Side-chain replacements in a nanobody directed at a Planctomycetia heavy metal transport/detoxification protein

A helix-borne tyrosine, with a lysine and an arginine on the preceding turns, distinguishes the site considered here on a heavy metal transport/detoxification protein from Planctomycetia. Neighbouring strands add both charged and nonpolar side chains.

Target sequence: MSLLSRRSLLLAAAALTIAGLGSSVEARAESPAITYTTIQVKSMHCDACAKKIARKLYAIPGVVEVRADVPKNIAYVVPQKDKVLSPKQMWEAVEAAGFPVASLTGPTGTFQTKPR

Starting nanobody sequence: QVQLVESGGGLVQAGGSLRLSCAASGFTPSIELMAWFRRAPGKEREFVAAIFWSDGDPFYTDSVKGRFTISRDHAKNTVSLQMNSLRPEDTAVYYCATHLRRTFDRFWGQGTRVTVSA

Predicted complex (target, then binder):
């Protein structure tokens, strides 16, 4: 049966031991978000900085979650399933929040300068 | 374990108001942000409003600014969305969402339907 890398199992160890597993799992769980973007910010040293950045990133269509690791100066951007976010838009959103970007890594590549 | 339960949806005429509510349960103490998203028929899910959990700092998508107000009751782990001056284009299923500090797991409610008739 359909298992496997075409399903959503991780529940994995448990899902395979219960009646009715297999089918309704797909209806409830999406695959883990594997297409998120990591943005290294040159200087994001406080929670207020992270909030300013998040506000600008959430304004980009298709963004469903923004996270920050303030000690590491990293922002993470999670897209809606099957949406490919523009690296340029994300880079520019962080700049619009007032913060220079050191690098951006996403499904379309890694950028050390503002993407075109 | 973590549950988000939305309520308050319904049918309302254009210009009317609704208040949505979302109760969170089963959470560890590390809620960072709660948000509302919506999905209109045939469209992608879009961001509506969010509130940072620790200090209640809200923000909104442009199309709802001045009409919608997000608020939280920290003691009850509840977020609300007051929707005023509703328009037919606000018709959608509204989803409560949250994320916790230190994990990328996203948690979504089942959704509550809002229909705004002309």
């Amino acid at each position: 049966m359909s298992l496997l890398s075409r399903r959503s199992l991780l529940l994995a160890a448990a899902a395979l031991t219960i009646a009715g597993l297999g089918s309704s799992v797909e209806a409830r769980a999406e695959s883990p978000a594997i297409t998120y973007t990591t943005i290294q910010v040159k200087s994001m040293h406080c929670d207020a900085c992270a909030k300013k950045i998040a506000r600008k990133l959430y304004a980009i269509p298709g963004v469903v979650e923004v996270r920050a690791d303030v000690p590491k100066n990293i922002a993470y951007v999670v897209p809606q399933k099957d949406k490919v976010l523009s690296p340029k838009q994300m880079w520019e959103a962080v700049e619009a929040a007032g913060f220079p970007v050191a690098s951006l890594t996403g499904p379309t590549g890694t950028f050390q300068t503002k993407p075109r | 374990q973590v549950q988000l339960v939305e309520s308050g949806g319904g049918l309302v005429q254009a210009g009317g108001s609704l208040r949505l509510s979302c109760a969170a349960s089963g959470f560890t103490p590390s809620i960072e942000l709660m948000a509302w998203f919506r999905r209109a028929p045939g469209k992608e899910r879009e961001f509506v409003a969010a509130i940072f959990w620790s200090d209640g700092d809200p923000f909104y998508t442009d199309s709802v600014k001045g009409r919608f107000t997000i608020s939280r009751d920290h003691a009850k782990n509840t977020v609300s969305l007051q929707m005023n001056s509703l328009r037919p284009e606000d018709t959608a299923v509204y989803y409560c969402a949250t994320h916790l500090r230190r994990t990328f797991d996203r948690f979504w409610g089942q959704g509550t339907r809002v229909t705004v008739s002309a």

All structures and binding outcomes were computed, and none was measured experimentally. Numbering runs sequentially along each chain and follows no antibody convention. In the starting model, the binder's CDR2 loop faced K51, R55 and Y58 of the target helix, CDR3 lay against the strands around target E65 and R67, and framework residues covered target Y58 and V64. Each variant was made from the running best, initially this starting design.

(1) L33R/D55W replaced a CDR1 leucine that grazed target Y58 and a CDR2 aspartate salt-bridged to target K51. Predicted affinity came out far behind that of the running best. No reliable pose emerged. Adding positive charge and removing negative charge near a basic helix may both have hurt, but their effects were not separated.

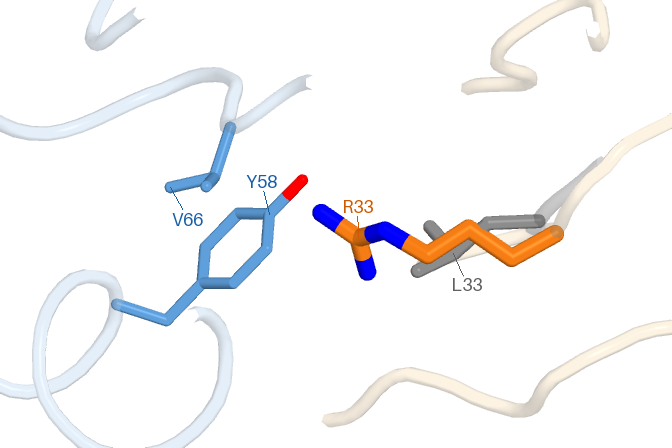
L33R laid onto the earlier pose, with the old side chain gray, the new one orange, and target Y58 and V66 blue. Dashes in these pictures mark polar contacts in a single prediction; the text goes by what most predictions agree on, which may be fewer bonds.

(2) D55E lengthened the acid paired with target K51 by one methylene. Relative to the running best, modelled binding deteriorated. The variant could not be placed with confidence, but since charge was conserved, side-chain reach probably mattered.

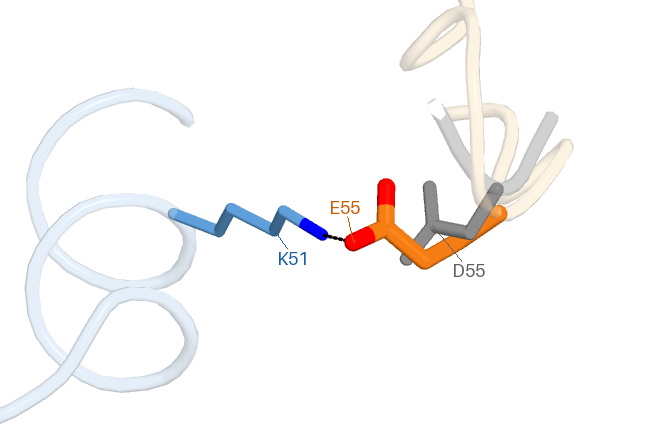
D55E beside target K51.

(3) F59H altered the CDR2 phenylalanine resting on target R55 and Y58. In terms of predicted binding, it made the nanobody far inferior to the running best. Its contacts were uncertain, though a smaller, polar ring would plausibly cover the tyrosine and the arginine's aliphatic stem less well.

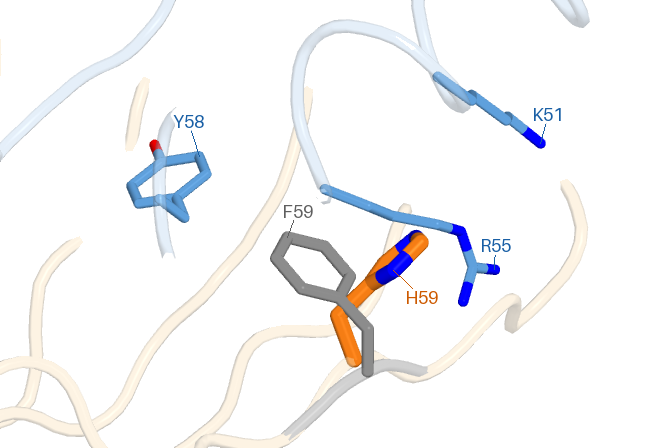
F59H laid onto the earlier pose, with target K51, R55 and Y58.

(4) F52W enlarged a CDR2 ring that lay against target K51. The complex was predicted to form more readily, and this variant became the running best. Tryptophan kept that contact and also reached target A54, probably burying more of the helix's nonpolar surface.

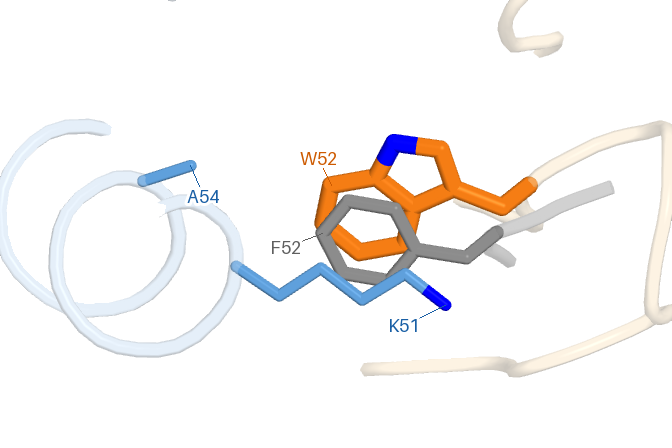
F52W with target K51 and A54.

(5) P58F/F107I replaced a CDR2 proline that brushed target R55 and a CDR3 phenylalanine packed against target A27. Computed affinity came out about even with the running best, and the pair was not kept. The pose shifted, with binder F58 making a backbone hydrogen bond to target R55 and I107 finding no steady partner. Gain and loss may have cancelled.

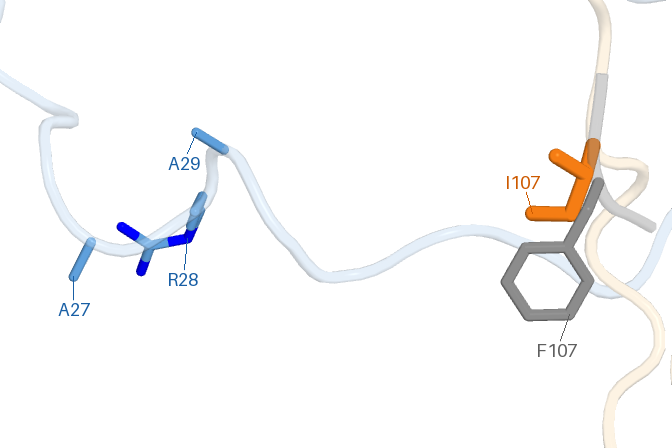
F107I near target A27, R28 and A29.

(6) D105N neutralised a CDR3 aspartate in marginal contact with target S31, E65 and R67. Predicted binding persisted essentially unchanged, and aspartate stayed. Asparagine made no lasting contact, while in a shifted pose binder H99 gained a hydrogen bond to the target V64 backbone and binder F107 left target A27. The charge appeared to contribute little here.

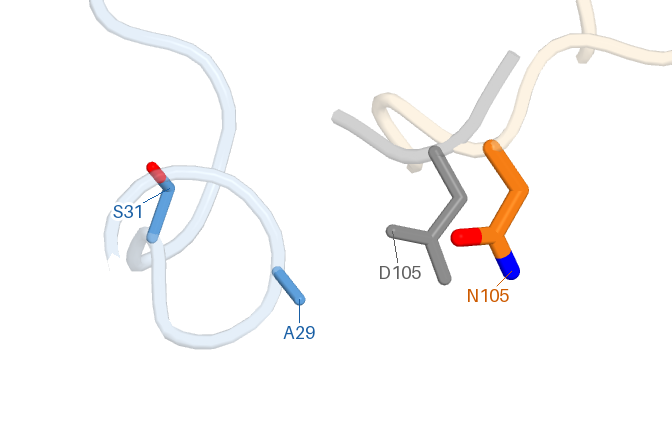
D105N near target A29 and S31.

(7) F59Y added a hydroxyl to the ring lying on target R55 and Y58. The resulting binder was predicted to be far inferior to the running best. No dependable pose was obtained. As with histidine, a polar group may have been poorly accommodated in this packing site.

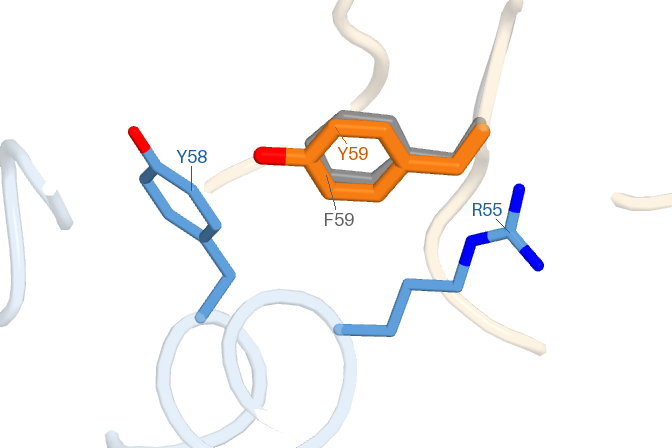
F59Y with target R55 and Y58.

(8) D55A removed the carboxylate paired with target K51. The complex was expected to form less readily than that of the running best. Alanine only grazed the lysine. Binder D57 also lost its salt bridge to target R55 and binder F107 its contact with target A27, although binder R106 gained a hydrogen bond to target Y58. Weaker charge pairing with the helix was the likely cost.

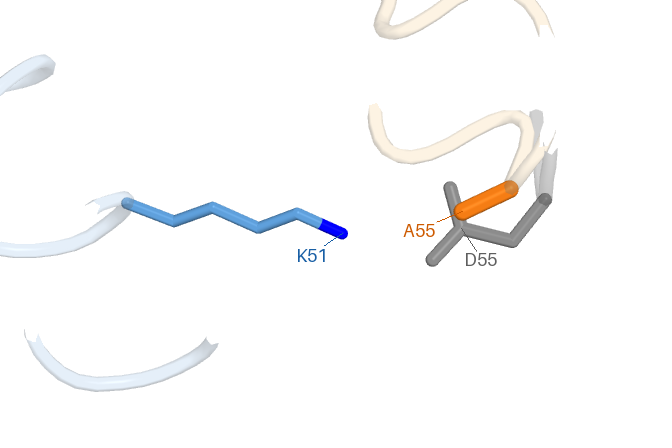
D55A beside target K51.

(9) H99R replaced a CDR3 histidine packed against target E65 and R67. Set against the running best, its predicted affinity came out behind. Arginine kept both contacts, adding a salt bridge to target E65 and a hydrogen bond to the target V66 backbone, while binder R106 stopped packing on target V64. Repulsion from nearby target R67 probably outweighed the new bonds.

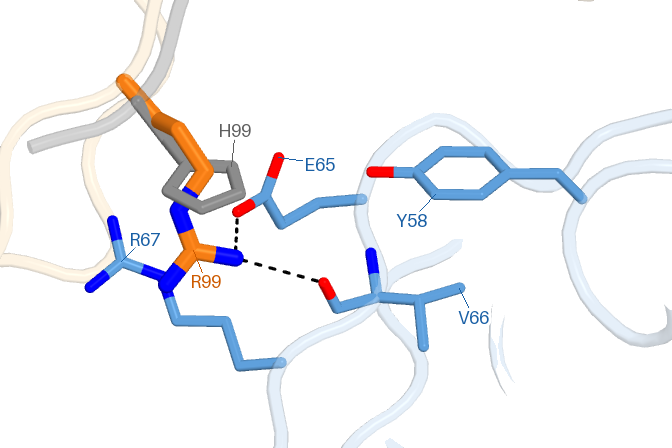
H99R among target Y58, E65, V66 and R67.

(10) L100E/T103Y changed two CDR3 residues whose backbones hydrogen-bonded to target R67. Modelled binding stayed about the same, and neither replacement was retained. In a shifted pose, E100 kept its bond, Y103 merely brushed R67, and binder F104 and F107 left target Y76 and A27, respectively. The contacts did not explain why these losses were tolerated.

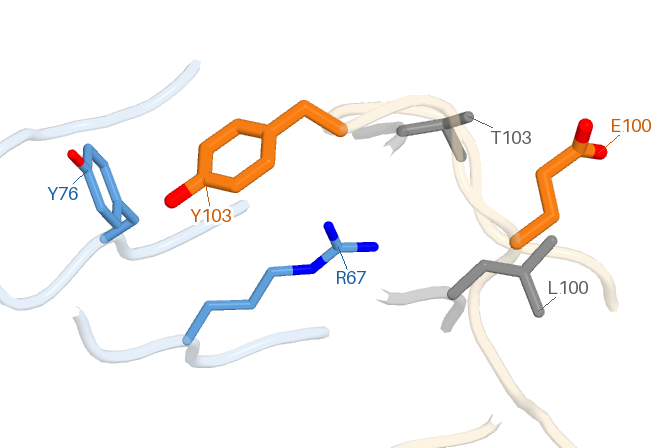
L100E/T103Y with target R67 and Y76, the old binder laid onto the new pose.

(11) R106I replaced a CDR3 arginine that packed against target V64 and E65 and hydrogen-bonded to the target backbone at E30 and V64. It made the binder superior in predicted binding and was carried forward alongside F52W. Isoleucine kept only the V64 packing, and binder R45 lost its backbone hydrogen bond to target Q80. A compact, nonpolar side chain may have been less costly to bury than a charged one, despite making fewer bonds.

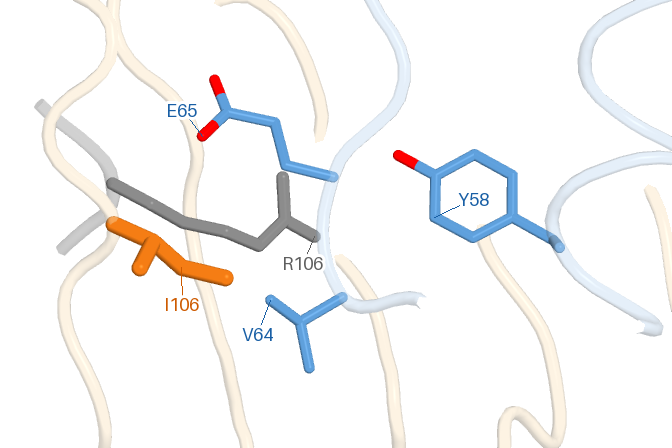
R106I with target Y58, V64 and E65.

(12) L33F/R101Y introduced aromatic rings at binder positions that scarcely touched target Y58 and R67, respectively. The complex was predicted to form far less readily than with the running best. F33 packed against Y58, and Y101 grazed target L4. Binder E32 gained a salt bridge to target R67, but binder W52 lost target A54. Added bulk may have unseated CDR2, although neither replacement could be blamed alone.

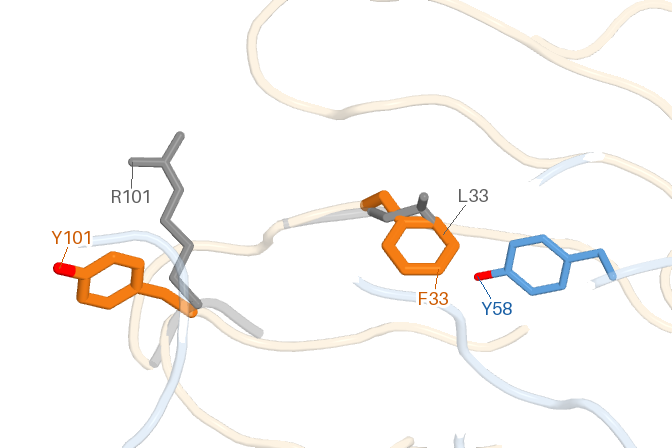
L33F/R101Y with target Y58, the old binder laid onto the new pose.

(13) H99R/T103S replaced the histidine, now packed against target Y58 and E65 and hydrogen-bonded to Y58 and the V64 backbone, and the threonine whose backbone bonded to target R67. Computed affinity came out far behind the running best. Serine kept the backbone bond, while arginine bonded to target Y58 and the V66 backbone but again approached R67. Binder E32, L33 and W108 gained contacts, whereas binder W52 lost target A54. Charge repulsion was again plausible, though serine's share was unknown.

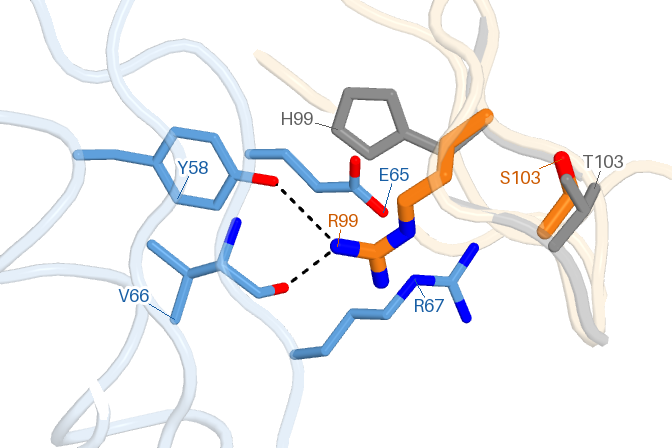
H99R/T103S with target Y58, E65, V66 and R67, the old binder laid onto the new pose.

(14) F59M/F104W changed two binder phenylalanines, the first lying on target R55 and Y58, the second on target R67, Y76 and V78. Relative to the running best, predicted binding deteriorated sharply. Methionine kept both partners, and tryptophan kept all but V78. Either may have fitted less closely than the ring it replaced.

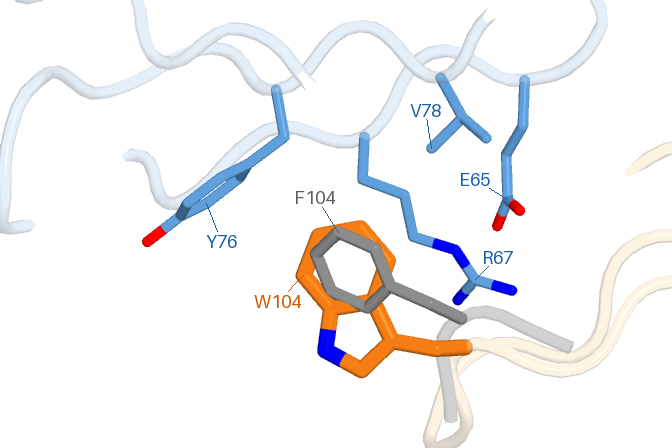
F104W among target E65, R67, Y76 and V78.

(15) R101A/I106V shortened two CDR3 residues, an arginine skimming target R67 and the isoleucine on target V64. The binder was predicted to be superior and became the running best. Alanine had no steady contact, while valine packed against target E65 and shared a main-chain hydrogen bond with target E30. Binder W108 also settled on target E30, and binder E32 paired with target R67. Reduced repulsion, closer seating or both could have been responsible.

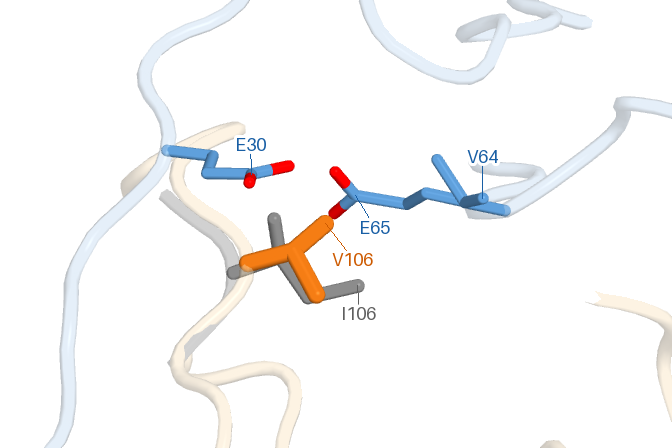
I106V with target E30, V64 and E65, the old binder laid onto the new pose.

(16) H99R was applied alone to this running best, in which histidine still engaged target Y58, E65 and the V64 backbone. The complex was expected to form far less readily. Arginine packed against target E65 and R67 and bonded to the V66 backbone, giving up the histidine's hydrogen bonds. Proximity to target R67, common to every variant bearing H99R, again suggested repulsion.

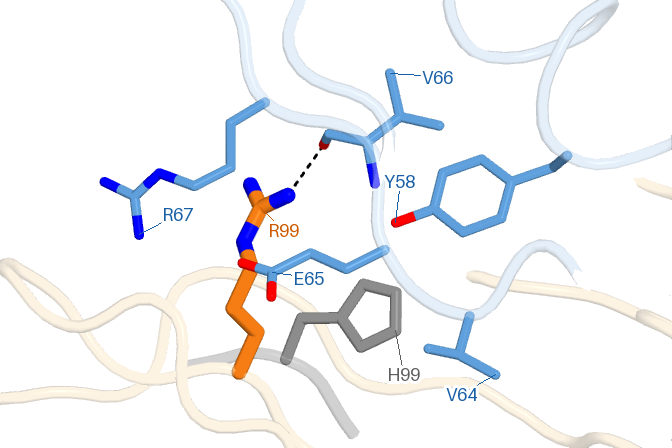
H99R among target Y58, V64, E65, V66 and R67.

(17) P58W/L100Y replaced the proline bordering target R55 and the leucine whose backbone bonded to target R67. Predicted affinity came out behind the running best. Y100 kept its bond and W58 gained a backbone hydrogen bond to R55, but binder V2 lost target A27 and binder W52 lost target A54. One or both large rings may have disturbed packing elsewhere.

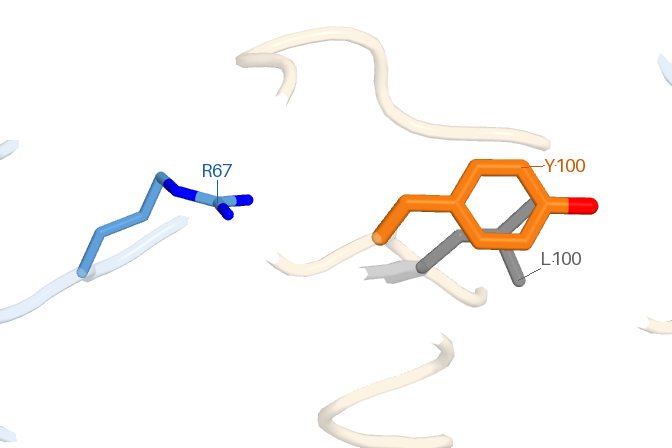
L100Y beside target R67.

(18) L33M put a flexible side chain in place of the leucine at the edge of target Y58. Computed binding remained about level with the running best, so leucine stayed. Methionine packed against the tyrosine, but the extra contact apparently added little.

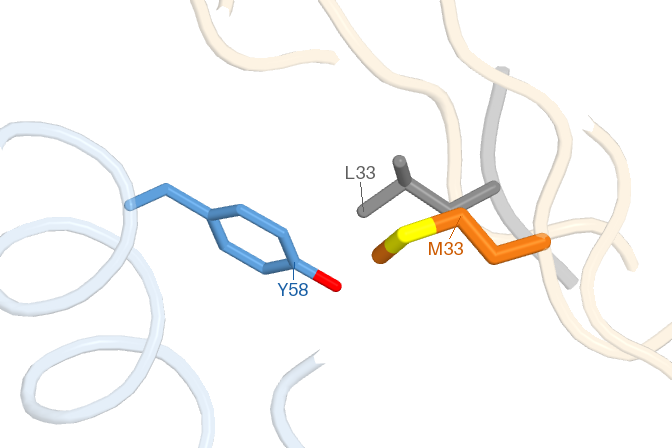
L33M beside target Y58.

(19) F59L exchanged the ring on target R55 and Y58 for a branched aliphatic group. In terms of predicted binding, it left the nanobody far inferior to the running best. Leucine still touched both residues, suggesting that hydrophobicity alone could not substitute for a flat phenyl ring.

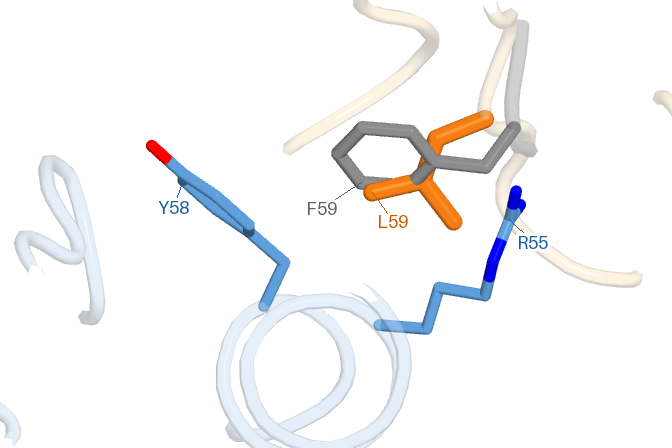
F59L with target R55 and Y58.

The best design overall was variant 15, which carried F52W/R101A/R106V relative to the start. It was predicted to bind far better than the starting nanobody, with a confidently modelled interface.

Final sequence: QVQLVESGGGLVQAGGSLRLSCAASGFTPSIELMAWFRRAPGKEREFVAAIWWSDGDPFYTDSVKGRFTISRDHAKNTVSLQMNSLRPEDTAVYYCATHLARTFDVFWGQGTRVTVSA

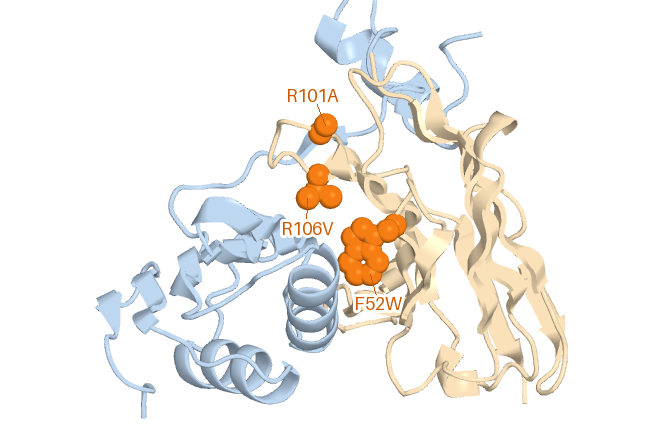
The final complex, with the target pale blue, the binder pale orange and side chains differing from the start shown as orange spheres.

Against the target helix, the predictions favored aromatic packing flanked by acids: binder W52 over target K51, A54 and R55, binder F59 on target R55 and Y58, and the short binder D55 paired with target K51. Against the strands, they favored histidine over arginine at binder position 99 and a compact, nonpolar residue at 106, best as valine together with alanine at 101. Binder F104 and the backbones of 100 and 103 held target R67. Binder F37, F47 and W108 covered target Y58 and V64, and binder E32, E44 and D57 supplied salt bridges, although these six were never varied.

The predictions disfavored every tested departure from binder F59 or D55, arginine at 99 beside target R67, and the paired aromatic replacements at 33/101 and 58/100. On this surface, they appeared to reward matching shape and local charge more than simply adding contacts.